The target is a Streptomyces protein containing the C-terminal domain of alpha-1,4-glucan:maltose-1-phosphate maltosyltransferase.

Target sequence: MRDLHFHHADKDEVIVYSKRSGSNTVLVVANLDPHHTQEATVSLDMPQLGLDWHESVPVCDLLTGETYHWGRANYVRLEPGRRPAHVFSVLRPSTPQIGGSPTT

Starting nanobody, numbered sequentially along the chain: QVQLVESGGGLVQPGGSLRLSCAASRSISSLLLVGWYRQAPGKERESVASHILLIFTYYADSVKGRFTISRDNAKNTVYLQMNSLKPEDTAVYYCTTLDFDTLEQSWGQGTQVTVSS

The predicted pose of the binder on its target:
Amino acid sequence: MRDLHFHHADKDEVIVYSKRSGSNTVLVVANLDPHHTQEATVSLDMPQLGLDWHESVPVCDLLTGETYHWGRANYVRLEPGRRPAHVFSVLRPSTPQIGGSPTT
Amino acid sequence: QVQLVESGGGLVQPGGSLRLSCAASRSISSLLLVGWYRQAPGKERESVASHILLIFTYYADSVKGRFTISRDNAKNTVYLQMNSLKPEDTAVYYCTTLDFDTLEQSWGQGTQVTVSS
Repeated sequence: MRDLHFHHADKDEVIVYSKRSGSNTVLVVANLDPHHTQEATVSLDMPQLGLDWHESVPVCDLLTGETYHWGRANYVRLEPGRRPAHVFSVLRPSTPQIGGSPTT
Repeated sequence: QVQLVESGGGLVQPGGSLRLSCAASRSISSLLLVGWYRQAPGKERESVASHILLIFTYYADSVKGRFTISRDNAKNTVYLQMNSLKPEDTAVYYCTTLDFDTLEQSWGQGTQVTVSS
């Protein structure tokens, strides 16, 4: 899939991916276990989001309207039946470009 | 893009029920998100209920246990069953979709729900 990137979570049942299209970036964090709450650390591949490794970026949960600041490592708690997933809009999406890349 | 048409709104007494429908102009089986938002006068638009990746369901705390989202993929239609309605549920209800591939978000025109004695 174009512009689809998977990121790391320290729980096997938690899937994390980002999708970019035009100026839009969405980050999905989902608990695939329908029976157990999962608490995980999400480690983002920051260059794939167009960010430096020590930046943070506002993310807006499209389901609740809540805004968080996410960086390289982020905590989530995903409870089946209450909040099995986050769908975040990343408020500063860009193409991955880390240091000194020429434009022409 | 996706055309969305809501129906089923109206005036209802407290404790009553309504069922909203949202007809989509294309398949809803490939959407990242499909769901219902509402906006009361003077308030921000808020999520009410959504299906995410076809398999996850979200409800706002204010409607949990009273509202049920469902869909009929063959008809490209999403429903919101609203039970035990309260005056606080009075709002314009909007259907929305978020395309998995394009990330385009589409909105319907809205349907008014008024809960009043």

All structures and binding effects described here are predicted by a model, and none is an experimental measurement.

The first variant, Leu33→Phe + Phe56→Trp, is less likely to bind than the starting nanobody, by the model. In CDR1, Leu33 only grazes target Leu63, whereas Phe reaches target Leu62 and Val87. In CDR2, Trp56 covers much the same patch as Phe, around target Ala30, Leu32 and Pro84, and hydrogen-bonds to the backbone of Asn31. However, binder Ser47 and Tyr58 lose their packing on target Leu63, so the larger rings may shift the fit. The start remains the running best.

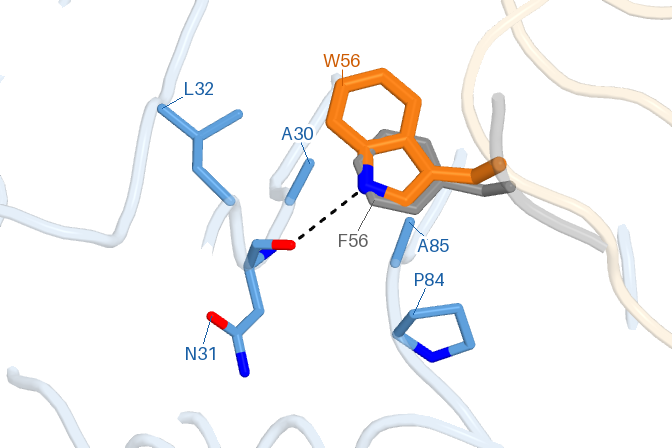
Phe56→Trp beside target Ala30, Leu32 and Pro84, with the old side chain gray, the new one orange and target residues blue. Each close-up shows one of several predicted models, with close polar atoms joined by dashes; the text goes by what most predictions agree on, which may be fewer bonds.

With Ile52→Leu + Tyr58→Met, the modelled interaction gets weaker. In CDR2, Ile52 packs on target Leu63 and Val87, but Leu keeps only Val87. Met58 retains target Leu63 and trades Thr64 for Pro84. Both replacements are hydrophobic, which suggests that shape matters here as well as nonpolar character.

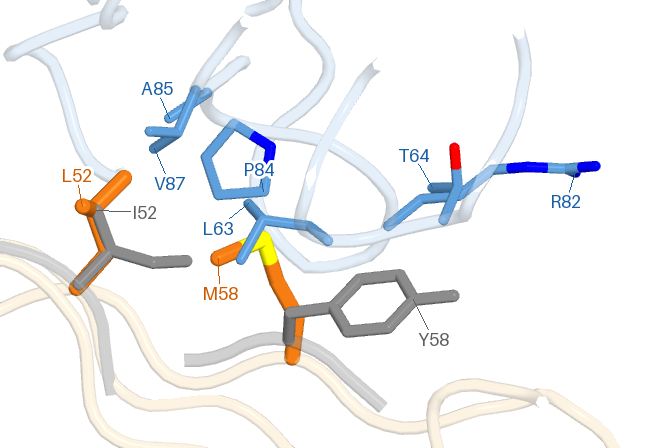
Tyr58→Met and Ile52→Leu near target Leu63, Thr64, Pro84 and Val87.

Leu53→Glu + Leu103→Phe is computed to be unfavorable. Glu53 turns a marginal contact into a hydrogen bond with target Tyr17. In CDR3, Phe103 lies on the same target residues as Leu, from Lys19 to Val26. Meanwhile binder Leu32 loses target Val28 and Val87, and Phe100 moves from Tyr17 to Lys19. The new hydrogen bond may not repay that lost packing.

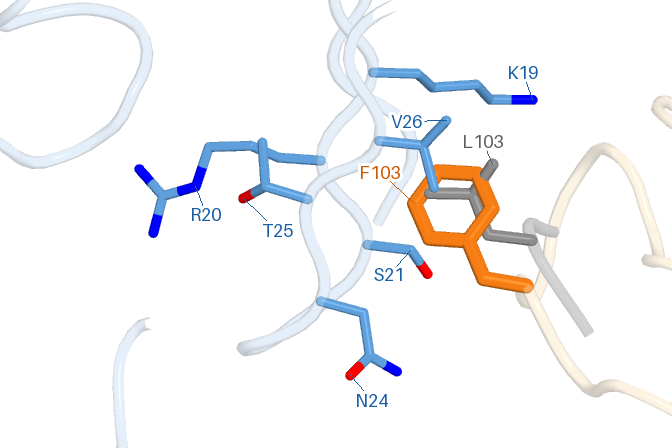
Leu103→Phe against target Lys19, Arg20, Ser21 and Val26.

Tyr58→Phe + Leu103→Trp makes binding far less likely, by the model. The complex can no longer be placed reliably, so there are no new contacts to read. Phe removes the hydroxyl from a ring that rests on target Leu63 and Thr64, while Trp adds considerable bulk near target Lys19 and Val26. Either could be responsible.

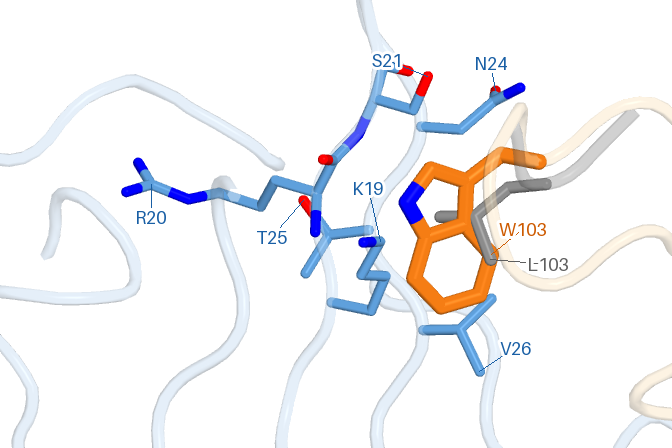
Leu103→Trp, superimposed on the running best, near target Lys19, Ser21 and Val26.

The modelled interaction becomes much weaker with Leu32→Val + Tyr58→Ser + Thr102→Asn. Binder Leu32 packs on target Val28 and Val87, but the shorter Val scarcely reaches Val87. Ser58 exchanges ring packing for a hydrogen bond to the backbone of target Arg82, and residue 102 shifts its backbone hydrogen bond from target Ser21 to Asn24. The salt bridge from binder Asp101 to target Lys19 also disappears. Shrinking two packing side chains together is a plausible cause.

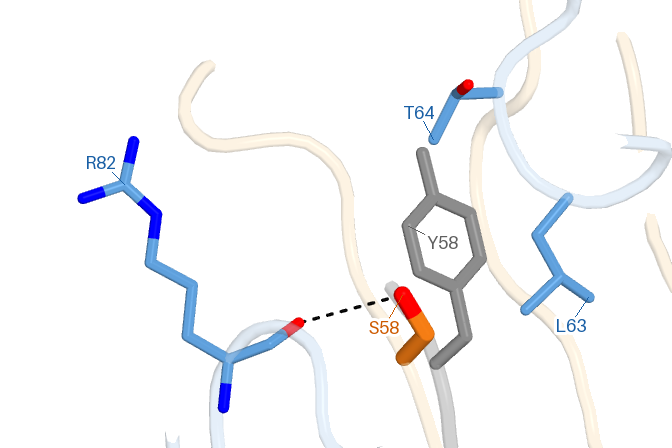
Tyr58→Ser beside target Leu63, Thr64 and Arg82.

Leu33→Phe + Phe56→Leu is computed to be favorable and becomes the running best. Phe33 spans target Leu62, Leu63 and Val87, a hydrophobic patch well suited to a broad ring. Leu56 keeps only target Pro84, but binder Leu98 now packs on target Val26 and Leu62, and framework Tyr37 hydrogen-bonds to the backbone of Leu63. This variant differs from the first only at position 56, so alongside Phe33, Leu is preferred to Trp despite touching less of the target. The smaller residue may let the rest of the interface settle.

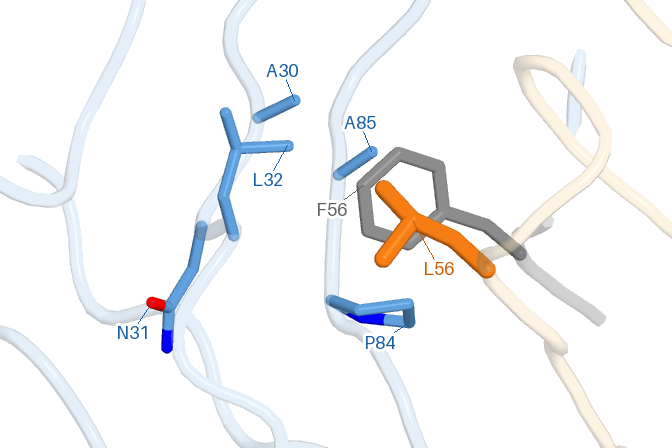
Phe56→Leu near target Ala30, Asn31, Leu32 and Pro84.

Phe33→Ile + Ser50→Pro + Tyr58→Lys is much less likely to bind, by the model, and yields no dependable pose. It removes the ring on the hydrophobic patch and puts a positive charge where Tyr58 lies against target Arg82 and Arg83. Ser50 hardly contacts the target, but proline could distort the strand leading into CDR2. These possible costs cannot be separated.

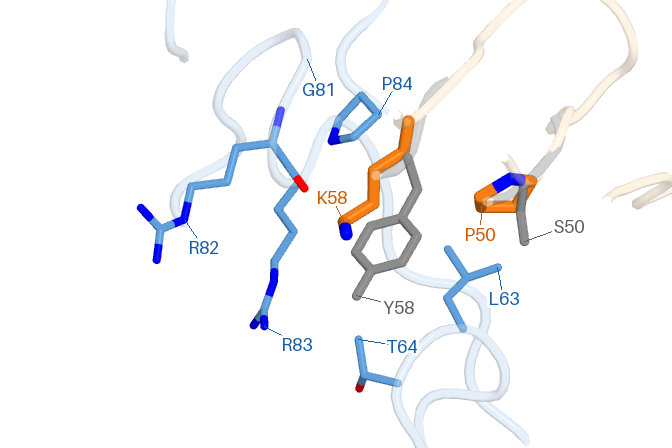
Tyr58→Lys and Ser50→Pro near target Leu63, Thr64, Arg82 and Arg83.

The CDR3 mutations Leu98→Ile + Asp101→Phe + Leu103→Arg are computed to be strongly unfavorable. The nanobody docks differently, with Ile98 keeping target Leu62 but losing Val26, and Phe101 unable to form the salt bridge to target Lys19. Arg103 leaves the site that Leu occupies, instead packing on target Leu62 and hydrogen-bonding to Asn24 and Ser89. These new bonds apparently do not replace the original anchoring of the loop.

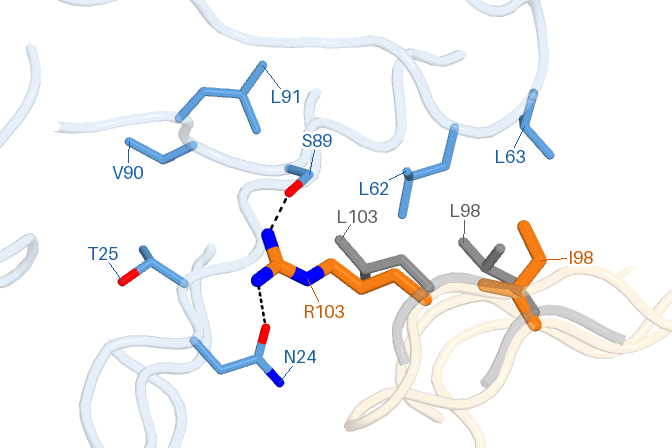
Leu103→Arg and Leu98→Ile near target Asn24, Leu62 and Ser89, with the earlier binder superimposed on the variant's pose.

Leu56→Gly + Leu103→Ser greatly weakens the modelled interaction. Gly56 has no side chain to rest on target Pro84, and Ser103 only brushes the surface that Leu covers around target Lys19 and Ser21. Binder Leu32 and Phe33 also lose target Val87. Stripping nonpolar contact from both ends of the interface seems to loosen its middle.

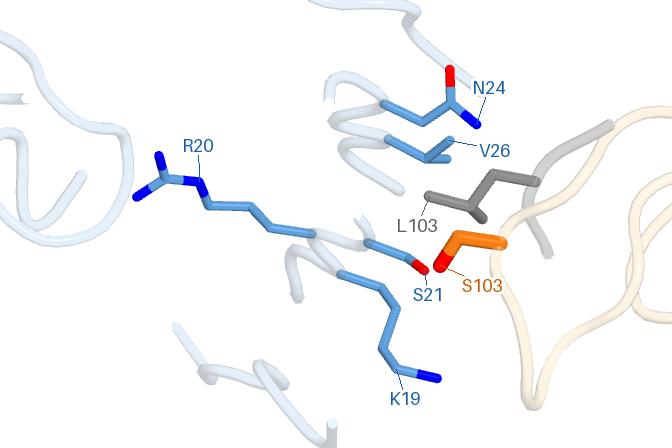
Leu103→Ser beside target Lys19, Ser21, Asn24 and Val26.

By the model, Leu32→Ile + Thr57→Ile is more likely to bind, and both mutations join the running best. Ile32 holds target Val87 but gives up Val28, while residue 57 stays at the fringe of target Gly81, Arg82 and Pro84. Binder Tyr37 gains a hydrogen bond to the backbone of target Gly65. The mutated residues' own contacts do not explain the improvement.

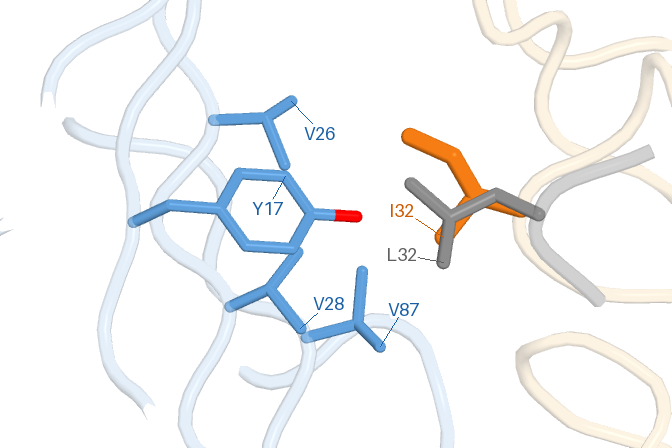
Leu32→Ile near target Val28 and Val87.

For Phe33→Leu + Tyr58→Val, the modelled interaction is far weaker. Leu33 withdraws from the hydrophobic patch, leaving just a light touch on target Leu63, and Val58 swaps target Thr64 and Arg83 for Leu63 and Pro84. Binder Ile32 loses target Val87, and Tyr37 loses its hydrogen bonds to the backbone of Thr64 and Gly65. The two rings may help hold these neighbors in position.

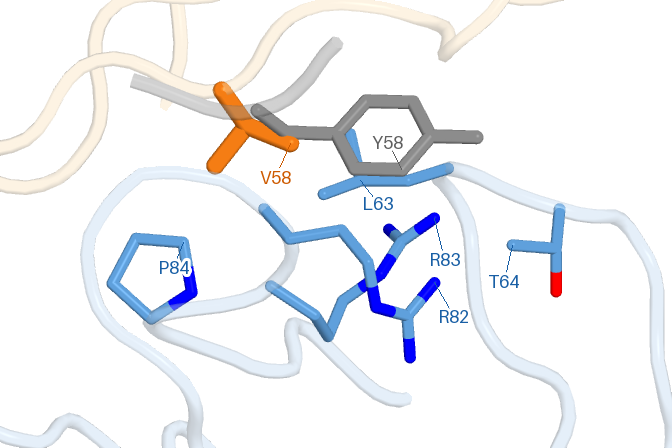
Tyr58→Val near target Leu63, Thr64, Arg83 and Pro84.

Asp101→Trp + Leu103→Met + Glu104→Tyr lowers the likelihood of binding, by the model. Asp101 pairs with target Arg2 and Lys19 in the running best, whereas Trp packs on target Met1 and hydrogen-bonds to Lys19 through the backbone. Met103 covers less of the target than Leu, and residue 104 remains peripheral. Lost charge pairing and reduced packing could both contribute.

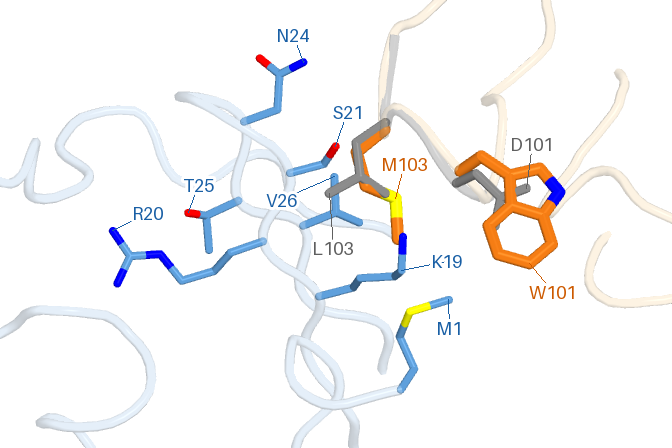
Leu103→Met and Asp101→Trp near target Met1, Lys19, Ser21 and Val26.

Ile32→Leu + Tyr59→Phe + Asp101→Glu leaves the modelled interaction essentially unchanged, so the running best stands. Leu32 regains target Val28. Residue 59 bonds backbone to backbone with target Arg82, which needs no tyrosine hydroxyl. Glu101 loses target Arg2 but keeps the Lys19 salt bridge and the backbone bond to Ser21. Each mutation preserves the main chemistry of its position, which probably explains the tolerance.

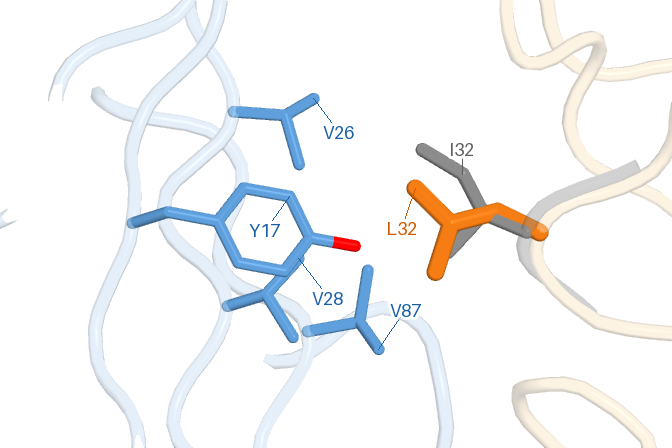
Ile32→Leu beside target Val28 and Val87.

The combination Phe33→Ile + Leu56→Met + Ile57→Phe is computed to be very unfavorable. Ile33 touches the same target residues as Phe, Met56 extends from target Pro84 to Ala30 and Ala85, and Phe57 makes little contact. The visible losses lie elsewhere: binder Tyr37 no longer bonds to target Thr64 and Gly65, nor Tyr59 to Arg82. The altered shapes may pull these partners out of hydrogen-bonding range.

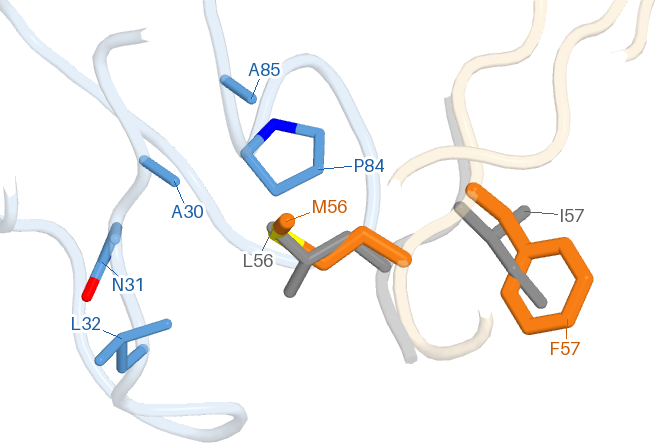
Leu56→Met and Ile57→Phe near target Ala30, Pro84 and Ala85.

With Val34→Ile + Ile55→Gly + Gln105→Arg, the modelled interaction gets stronger, and all three mutations carry forward. Gln105 merely approaches target Leu62, but the longer Arg donates a hydrogen bond to its backbone, although binder Tyr37 loses its bond to target Thr64. Residue 34 has no lasting target contact in either form, and Gly55 gives up a faint one with target Leu32. The arginine bond is the most visible gain, but changes in internal packing or CDR2 flexibility could also contribute.

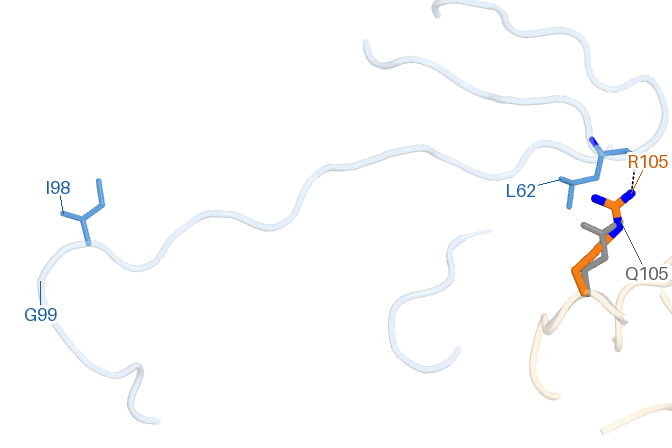
Gln105→Arg beside target Leu62.

Ile32→Asp + Asp101→Tyr is far less likely to bind, by the model. Asp32 abandons target Val87, as expected for a carboxylate facing a nonpolar surface. Tyr101 packs on target Lys19 in place of the backbone bond to Ser21. Binder Phe100 moves onto target Val28 and Val87, while Phe33 loses Leu62 and Val87, suggesting that the central hydrophobic contacts are disrupted.

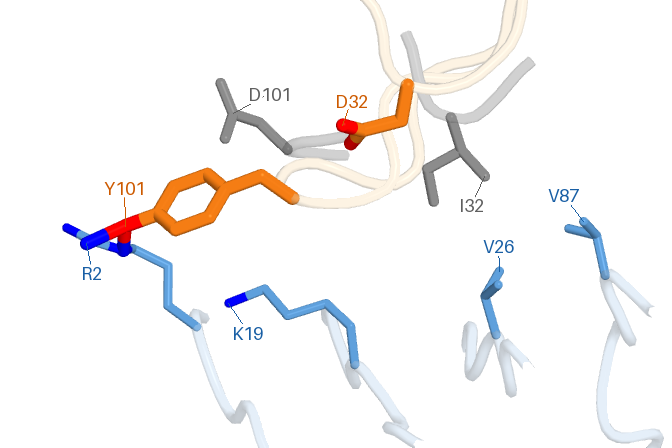
Asp101→Tyr and Ile32→Asp near target Arg2, Lys19, Val26 and Val87.

Leu54→Trp + Phe100→Trp is computed to be about neutral and is not kept. Both original residues make only glancing contacts. Trp54 spreads over target Ile15, Tyr17, Ala30 and Leu32, and Trp100 packs on target Tyr17 and Lys19, adding a backbone hydrogen bond to the latter. The added contacts bring no net benefit, for reasons they do not reveal.

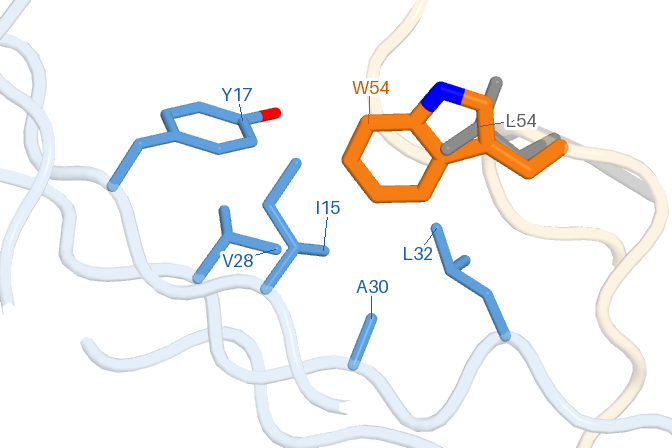
Leu54→Trp against target Ile15, Tyr17, Ala30 and Leu32.

The best design overall carries Leu32→Ile + Leu33→Phe + Val34→Ile + Ile55→Gly + Phe56→Leu + Thr57→Ile + Gln105→Arg. By the model, it is far more likely to bind than the start, and its interface is predicted with confidence.

Final sequence: QVQLVESGGGLVQPGGSLRLSCAASRSISSLIFIGWYRQAPGKERESVASHILLGLIYYADSVKGRFTISRDNAKNTVYLQMNSLKPEDTAVYYCTTLDFDTLERSWGQGTQVTVSS

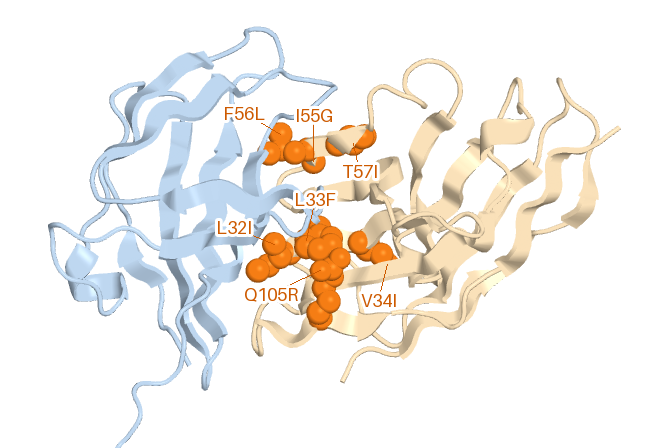
The final complex, with the target pale blue, the binder pale orange and side chains that differ from the start as orange spheres.

The predictions favor a binder that covers target Leu62, Leu63 and Val87 with well-fitted hydrophobic side chains: Phe at 33, Ile or Leu at 32, Ile at 52 and Leu at 98. On one flank, they favor Tyr58 against target Thr64 and Arg83, with Leu rather than Trp at 56 on Pro84. On the other, they favor Leu103 between target Lys19 and Val26, and an acidic residue at 101 near Lys19. Hydrogen bonds to the target's backbone surround this packing, from binder Tyr37, Ser47, Tyr59, Lys64 and Arg105, and binder Asp61 pairs with target Arg82.

The predictions disfavor variants that put a charge or a shorter side chain at binder position 32, an aromatic ring at 101, or any of the tested replacements for Phe33, Tyr58 or Leu103. Because these mutations come in combinations, their individual costs remain uncertain. Extra bulk at the edges is no sure gain, and the favored designs keep both the central packing and most of the backbone hydrogen bonds around it.